# Substitutions in an antibody Fv directed at a HicB family antitoxin

The target was a type II toxin-antitoxin system HicB family antitoxin from Longimicrobium sp.

Target sequence: MIYRDYTASYEFDADDGVLHGRVEGIRDIVTFEAERVEDLEREFQISVDVYLEHCARKGREPNRPGEQRKRAAS

Starting Fv, numbered sequentially along each chain: VH: QVQLQQSGAELARPGASVKLSCKASGYSFTTSQMSWVKQRTGQGLEWIGENVLFNGSIYHNEKFRGKATLTADKSSSTAYVQLSSLTSEDSAVYFCARYDFRIGGFYWGQGTLVTVSA VL: DVLMTQTPLSLPVSLGDQASISCRSSQSLLRRYGNTYLEWYLQKPGQSPKLLIYKVSNRLSGVPDRFSGSGSGTDFTLKISRVEAEDLGVYYCFQSQGPIDTFGGGTKLEIK

Co-folded model of the target and the binder:
């Protein structure tokens, strides 16, 4: 899944009975949940939009995956 | 359609603690935050703090640091504020409020009345 | 902390009057990038606050167009062009771009 240059992974949690997702390649911890696989993309996109709006609202620079790759390459 | 259901009124003695709850309905609980607001009878709104649920950060009004502790339980979609070492100054209505990024503002719970008396 | 000062504290009106409520911040709310997070809420007796205006000047869907918000930097205004009975209550401005978010002291809109 790709949205606004972010990617995510997910896994099923049998204890909770839900799919747990995480936005990958950034230092901040941005997570989402879905009951069904068909809801994963929506919940991922919402989590990215919420994260970016939080950063904008609080005046905080969001982490971006390209910034980490650029630093690692130098 | 975010809905916030707050726990019922609390009557407590000075020196006690109470834990107020705010249950969010819908499937988006973990992608959001929860703010808490105090209002004493006949007085204005006072921001307590914010629990950023998707990354665990807590923002505090310094006035309430040590008085109010913000927590959440993701499995029940419930946010909490615990008020400790209660005094009559803590008698108020306490609101939870959730930021809705689609509109750029807050949606509020119905409030919980806390009364502290000897 | 950003202090939000509302004036007046009480605003007596006749129905059909124009009303104007001022909110001033102790620090500029201008952002280098993006929006100013300044909101207006109405609270009626015994109720929770209800959002009217977000990001300075945007009306929430369903809020009548007689409400308008304006301002920038440190000075913000809520105007009601023709006050109706349903508009009575206490108005709060709120900056939510903290780390510390803060309310104004409130303005009670009431009948003369």
């Amino acid at each position: 899944m790709i949205y606004r240059d972010y990617t995510a992974s997910y896994e099923f949690d049998a204890d909770d009975g839900v799919l747990h997702g995480r936005v990958e390649g950034i230092r901040d911890i941005v997570t989402f949940e879905a009951e069904r696989v068909e809801d994963l993309e929506r919940e991922f996109q919402i989590s990215v939009d919420v994260y970016l709006e939080h950063c904008a609202r609080k005046g905080r620079e969001p982490n971006r995956p390209g910034e980490q790759r650029k630093r690692a390459a130098s | 359609q975010v809905q916030l259901q707050q726990s019922g009124a609390e009557l407590a003695r000075p020196g006690a603690s109470v834990k107020l709850s705010c249950k969010a309905s819908g499937y988006s609980f973990t992608t959001s935050q929860m703010s808490w607001v105090k209002q004493r009878t006949g007085q204005g709104l006072e921001w307590i703090g914010e629990n950023v649920l998707f990354n665990g950060s807590i923002y505090h009004n310094e006035k309430f640091r040590g008085k109010a502790t913000l927590t959440a339980d993701k499995s029940s979609s419930t946010a909490y504020v615990q008020l400790s070492s209660l005094t009559s100054e803590d008698s108020a209505v306490y609101f939870c409020a959730r930021y809705d990024f689609r509109i750029g503002g807050f949606y509020w719970g119905q409030g919980t009345l806390v009364t502290v008396s000897a | 902390d950003v202090l939000m000062t509302q004036t007046p504290l009480s605003l007596p009106v006749s129905l059909g009057d124009q009303a104007s409520i001022s909110c001033r911040s102790s620090q500029s709310l201008l952002r280098r990038y993006g929006n100013t997070y300044l909101e207006w809420y109405l609270q009626k007796p015994g109720q929770s606050p209800k959002l009217l205006i977000y990001k300075v000047s945007n009306r929430l869907s369903g809020v009548p167009d007689r409400f308008s918000g304006s301002g920038s930097g440190t000075d913000f205004t809520l105007k009601i062009s023709r006050v109706e009975a349903e508009d009575l209550g206490v108005y709060y401005c709120f900056q939510s771009q903290g780390p510390i978010d803060t309310f104004g002291g409130g303005t009670k809109l009431e009948i003369k």

All structures and binding outcomes described here were computed by a predictive model rather than measured.

## Heavy Y59F

Heavy Y59F, in CDR-H2, was predicted to be harmless. The tyrosine had rested against target H54 and K58, whereas phenylalanine, which lacks only the hydroxyl, made no lasting contact. That packing therefore appeared dispensable, but the variant offered no gain and the parent was kept.

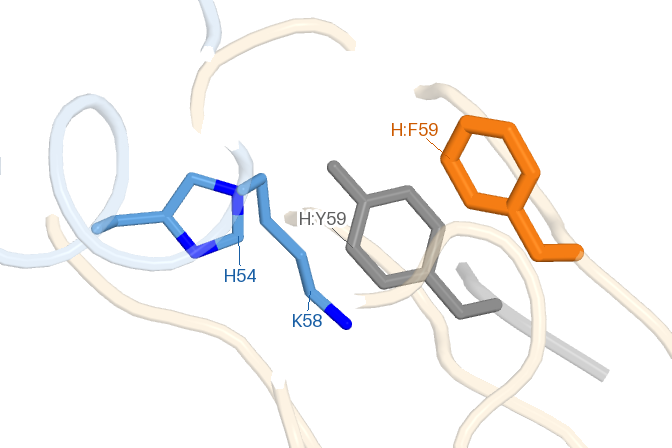
Heavy Y59F beside target H54 and K58, with the old side chain in gray, the new one in orange and target residues in blue. Throughout, dashed lines are the polar contacts of just the one model drawn; the text counts only contacts that most of the models share.

## Light Q97S and G98S

Together, light Q97S and G98S in CDR-L3 were predicted to be harmful. Both original residues had only grazed target R57 and K58. Light S98 and P99 now formed backbone hydrogen bonds to K58, but light R31 lost its bonds to the backbone of target A56 and R57, and light S96 its bond to R57. Neither substitution could be blamed individually, and both were dropped.

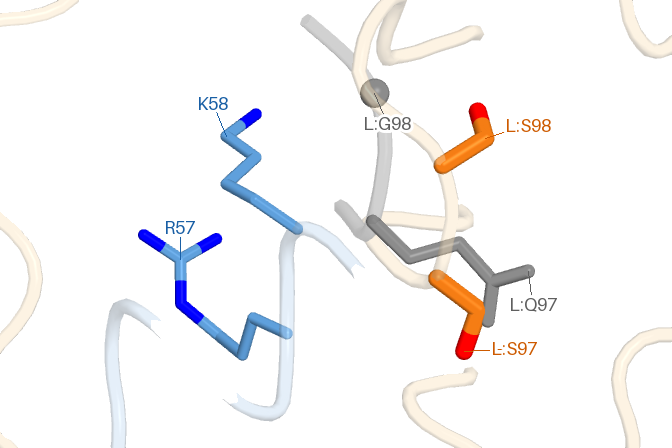
Light Q97S and G98S with target R57 and K58.

## Light Y37L

The prediction for light Y37L, in CDR-L1, was harmful. Tyrosine had hydrogen-bonded to target E53 and packed against E53, A56 and R57, all on a helix. Leucine, shorter and without a hydroxyl, retained only the R57 packing, and the salt bridge from light K55 to E53 also disappeared. Poorer pairing of this glutamate was a plausible cause, and tyrosine stayed.

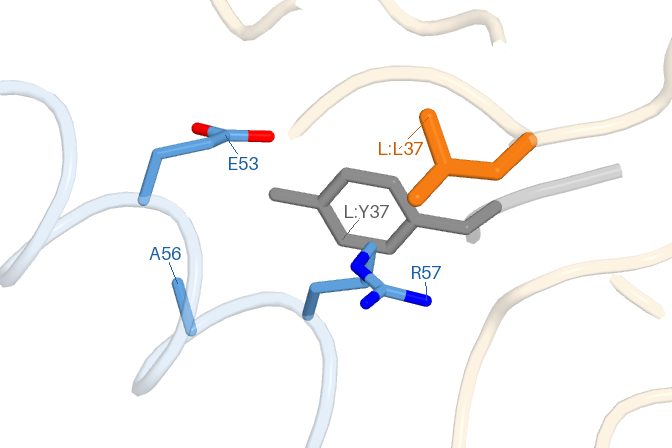
Light Y37L with target E53, A56 and R57.

## Heavy Y99R

Heavy Y99R, in CDR-H3, was predicted to be harmless, although it was not adopted. Tyrosine had hydrogen-bonded to target E53 and lain against E53 and R57. Arginine kept the R57 packing but brought like charges together, and light D101 lost its salt bridge to R57. New contacts with R57 from light S96 and G98 may have compensated.

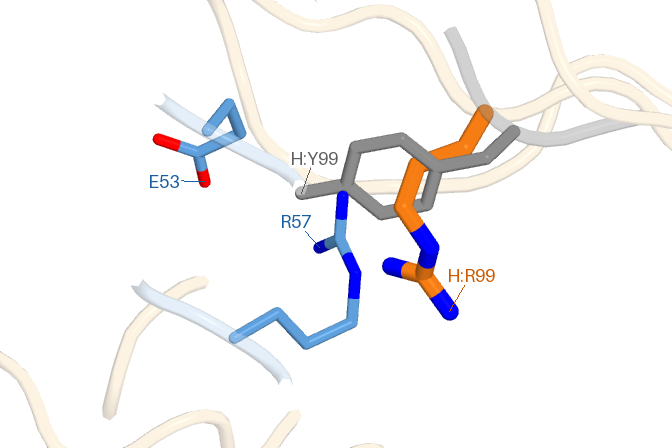
Heavy Y99R with target E53 and R57.

## Light R31P

Placing proline in CDR-L1, as light R31P, was predicted to be harmless. Arginine had donated hydrogen bonds to the backbone of target A56 and R57, which proline cannot do, and the position fell out of stable contact. Meanwhile, light Y33 reached target E61 and light G98 bonded to the R57 backbone. The arginine seemed replaceable, but the parent stood.

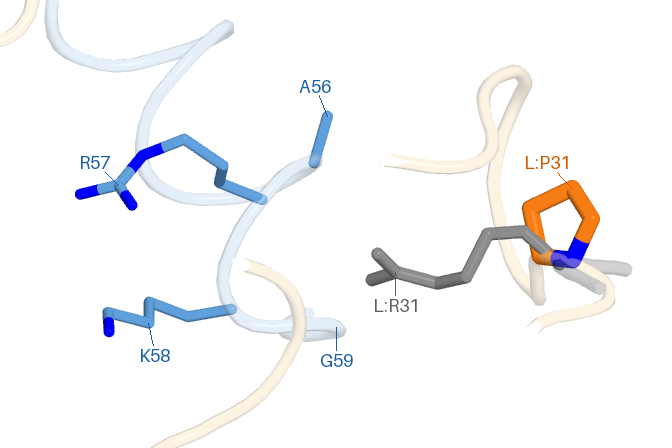
Light R31P near target A56, R57, K58 and G59.

## Heavy T31Y and F54V

The combination of heavy T31Y in CDR-H1 and F54V in CDR-H2 was predicted to be harmless. Threonine had packed against target F32 and S47, while its replacement found no consistent partner. The smaller valine reached only target V50, where phenylalanine had also covered Y51 and H54. The contacts did not explain why these losses were tolerated, and the pair was not carried forward.

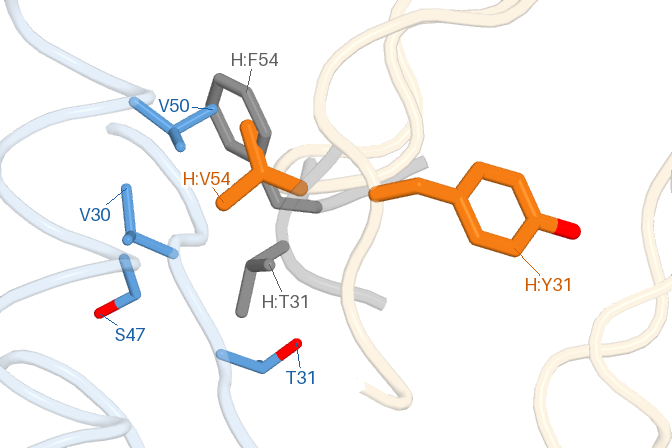
Heavy T31Y and F54V with target V30, T31, S47 and V50, the old binder laid onto the new pose.

## Heavy S28Y

Heavy S28Y, in CDR-H1, was harmless by prediction. Serine had scarcely reached target E43, whereas the larger tyrosine packed against it, and heavy F54 gained contact with target V30. Extra bulk at this edge of the site seemed to be accommodated without benefit, so serine remained.

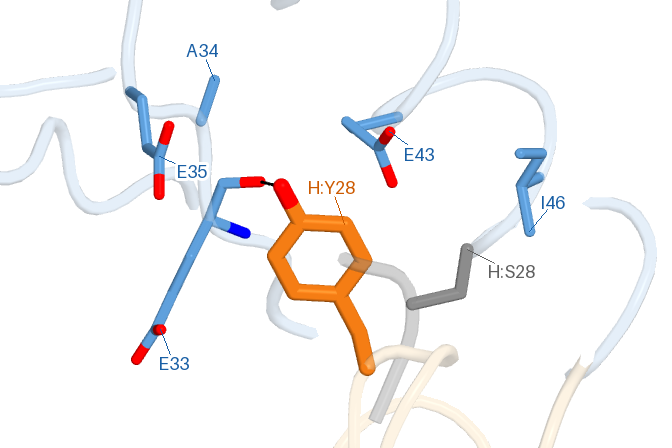
Heavy S28Y near target E33, A34, E35, E43 and I46.

## Heavy Y59V and light Y37K

Heavy Y59V in CDR-H2 with light Y37K in CDR-L1 was predicted to be severely harmful and was discarded. The heavy tyrosine had contacted target H54 and K58, and the light one E53, A56 and R57, but the variant could not be placed reliably on the target. The earlier single substitutions made light 37 the likelier culprit, perhaps because lysine removed the ring and added positive charge near R57, although this pair could not establish that.

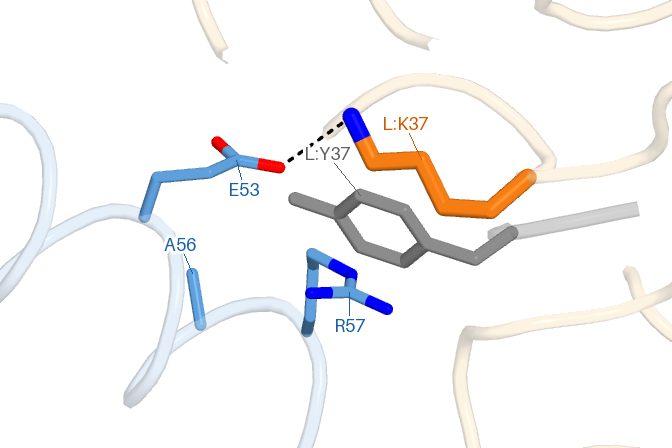
Light Y37K with target E53, A56 and R57.

## Heavy Y99D

An acid in CDR-H3, heavy Y99D, was predicted to be harmful. Aspartate gave up the tyrosine's hydrogen bond to target E53 and its packing in exchange for a salt bridge with R57. That arginine also paired with light E39 but left heavy E50 and light D101. Since Y99R had lost the E53 bond without penalty, the likelier problems were the rerouted salt bridges or a short acid sitting near E53. The parent was retained.

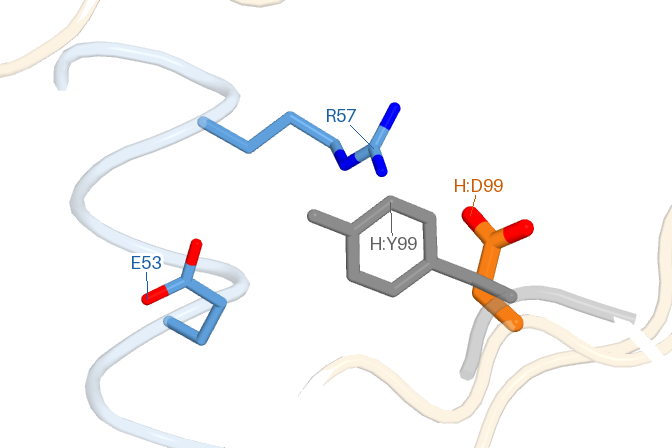
Heavy Y99D with target E53 and R57.

## Heavy F54L and F101S

Heavy F54L in CDR-H2 and F101S in CDR-H3 were jointly predicted to be harmless. Leucine kept contact with target Y51, traded V50 and H54 for V30 and S47, and made a backbone hydrogen bond to target T31. Serine touched only target E53, where phenylalanine had also covered I46, D49 and V50. Heavy Q33 gained a hydrogen bond to target R57. Gains and losses may have balanced, and neither substitution was kept.

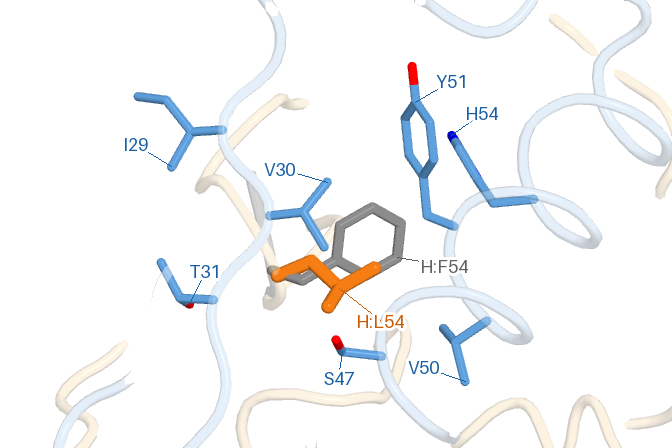
Heavy F54L with target I29, V30, T31, S47, V50, Y51 and H54.

## Light Q97A

On its own, light Q97A in CDR-L3 was predicted to be harmful and was set aside. Glutamine had merely brushed target R57 and K58, and alanine brushed R57. The larger changes lay elsewhere: heavy E50 lost its salt bridge to R57, and light R31 its bonds to the target backbone. This suggested that glutamine supported the arrangement of neighbouring loops.

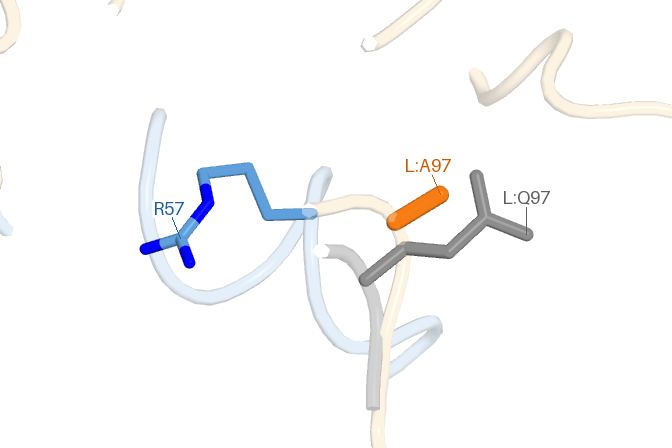
Light Q97A beside target R57.

## Heavy E50Q

Heavy E50Q, in CDR-H2, was predicted to be very harmful. Glutamate had formed salt bridges with target R57 and K58, and with glutamine no dependable model of the complex emerged. Because the two side chains are similar in size, the negative charge was probably what this basic end of the helix required. Glutamate was retained.

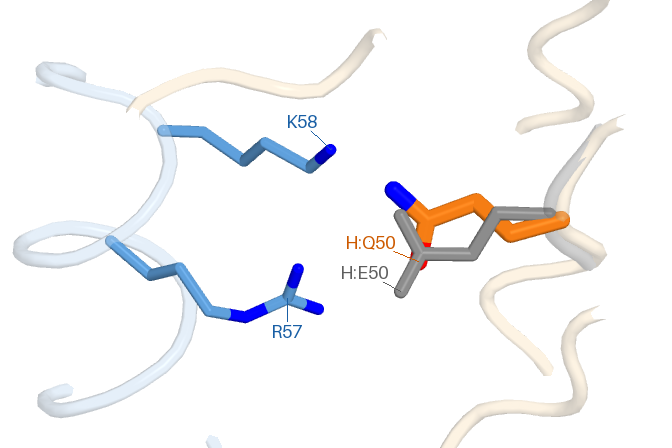
Heavy E50Q with target R57 and K58, the variant laid onto the earlier design's pose.

## Heavy F101Y and light P99D

Heavy F101Y in CDR-H3, combined with light P99D in CDR-L3, was predicted to be helpful, and this variant became the parent. Tyrosine preserved the phenylalanine's packing against target I46, D49, V50 and E53. Proline had hardly touched target K58, whereas aspartate formed a salt bridge with R60 in the loop beyond the helix.

Heavy S28 also gained a hydrogen bond to target E43, and heavy F54 engaged target V30 and T31, although light D101 lost its bridge to K58. Added charge pairing and contact with the target's strand may both have contributed, but the credit could not be divided between the substitutions.

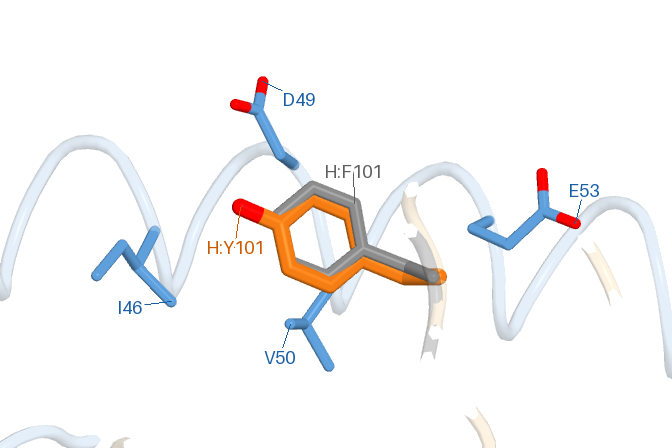
Heavy F101Y with target I46, D49, V50 and E53.

## Heavy T31Y and light Y37P

In the new parent, heavy T31Y in CDR-H1 with light Y37P in CDR-L1 was predicted to be strongly harmful. Heavy Y31 kept the threonine's contacts with target F32 and S47, added I46 and hydrogen-bonded to E43, while heavy S28 and F54 lost their recent gains. Proline at light 37 abandoned target E53 and A56 and only skimmed R57.

T31Y had been tolerated in another pairing, whereas every variant lacking light Y37 had suffered. Proline was thus the stronger suspect, though not an isolated one, and both were rejected.

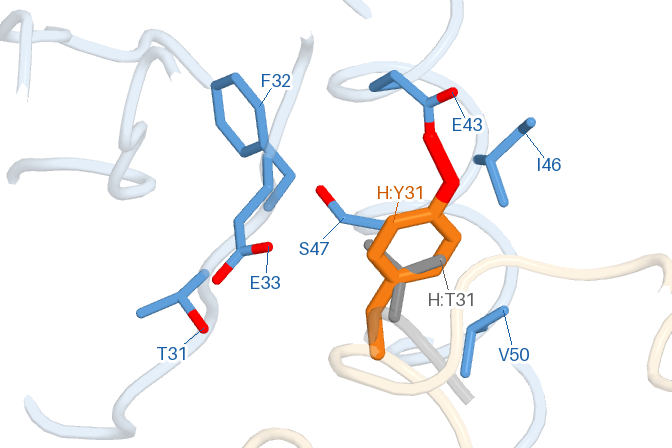
Heavy T31Y with target T31, F32, E33, E43, I46, S47 and V50.

## Heavy Q33I

The CDR-H1 substitution heavy Q33I was predicted to be helpful and was carried forward into the parent. Glutamine had made only glancing contact with target R57, whereas isoleucine packed against V50 and H54, a helical turn apart. A branched nonpolar side chain probably suited this surface better than an amide. Heavy F54 also gained a backbone-to-backbone hydrogen bond with target T31, and light D101 recovered its salt bridge to K58.

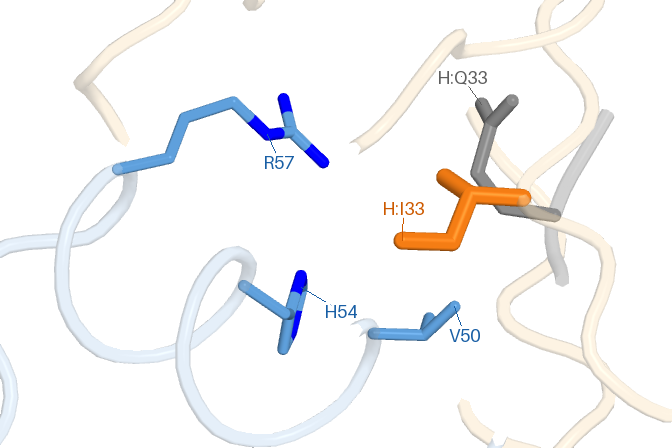
Heavy Q33I with target V50, H54 and R57.

## Light Q97A with heavy I33 present

Repeated in this parent, light Q97A was again predicted to be harmful and was not kept. As before, glutamine and alanine both made only marginal contact near target R57, and light R31 lost its bonds to the A56 and R57 backbone. A new salt bridge from light R32 to target E61 did not make up the difference. Since R31P had shed the same bonds harmlessly, their loss was more likely a sign of shifted loops than the whole cause.

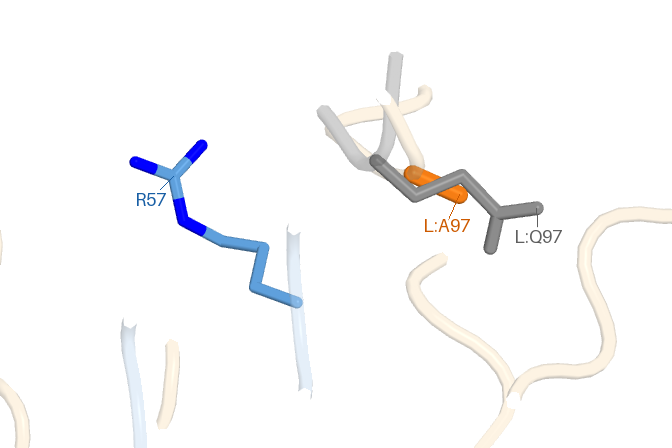
Light Q97A next to target R57.

## Heavy N55T

For heavy N55T, in CDR-H2, the predicted effect was severely harmful, and the parent was left unchanged. Asparagine had packed against I29 on the target's strand, which threonine hardly reached. Contacts also vanished between heavy S28 and target E43, heavy T31 and target F32, and heavy I33 and target V50. Asparagine adopts turn conformations that β-branched threonine disfavors, so a distorted loop may have displaced the heavy chain.

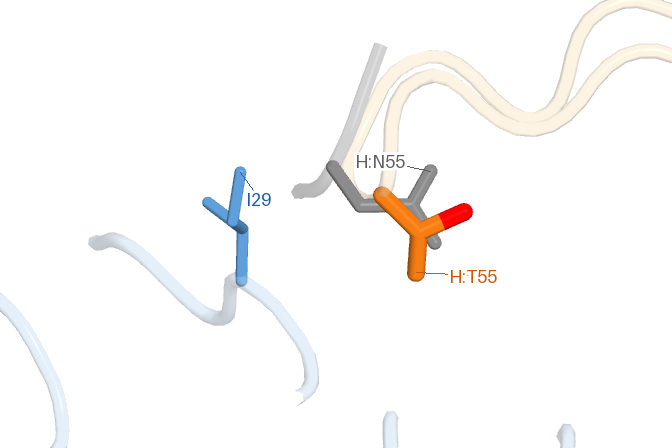
Heavy N55T beside target I29.

## The resulting design

The best design carried heavy Q33I, heavy F101Y and light P99D. It was predicted to bind far better than the starting Fv, with a confidently modelled interface, although the salt bridge from light D99 to target R60 was not among its final contacts.

Final sequence: VH: QVQLQQSGAELARPGASVKLSCKASGYSFTTSIMSWVKQRTGQGLEWIGENVLFNGSIYHNEKFRGKATLTADKSSSTAYVQLSSLTSEDSAVYFCARYDYRIGGFYWGQGTLVTVSA VL: DVLMTQTPLSLPVSLGDQASISCRSSQSLLRRYGNTYLEWYLQKPGQSPKLLIYKVSNRLSGVPDRFSGSGSGTDFTLKISRVEAEDLGVYYCFQSQGDIDTFGGGTKLEIK

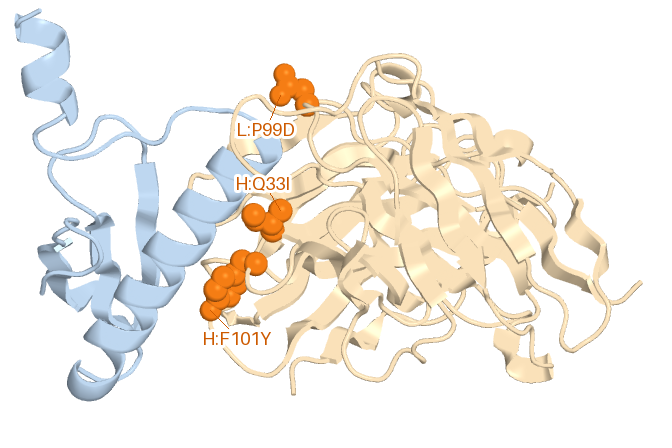
The whole final complex, with the target in pale blue, the binder in pale orange and side chains that differ from the start as orange spheres.

## What the predictions favored at this site

The predictions favored acidic side chains facing target R57 and K58, above all heavy E50, accompanied by light D101. Placement mattered, since an additional acid at heavy 99 was unfavorable. At target E53 they favored the ring and hydroxyl of light Y37, with light K55 supplying a countercharge.

Along the helix, they favored a nonpolar side chain such as isoleucine at heavy 33 against target V50 and H54. The best design also placed tyrosine at heavy 101 over target I46 to E53 and aspartate at light 99, which were supported only as a pair. Heavy F54 spanned helix and strand, though smaller nonpolar residues were tolerated in combination, and heavy 28, heavy 59 and light 31 each accepted a substitution.

The changes to avoid were neutralizing heavy E50, replacing light Y37, shortening light Q97 and putting threonine at heavy 55. The last two suggested that residues with little direct contact could still be needed to hold the binding loops in place.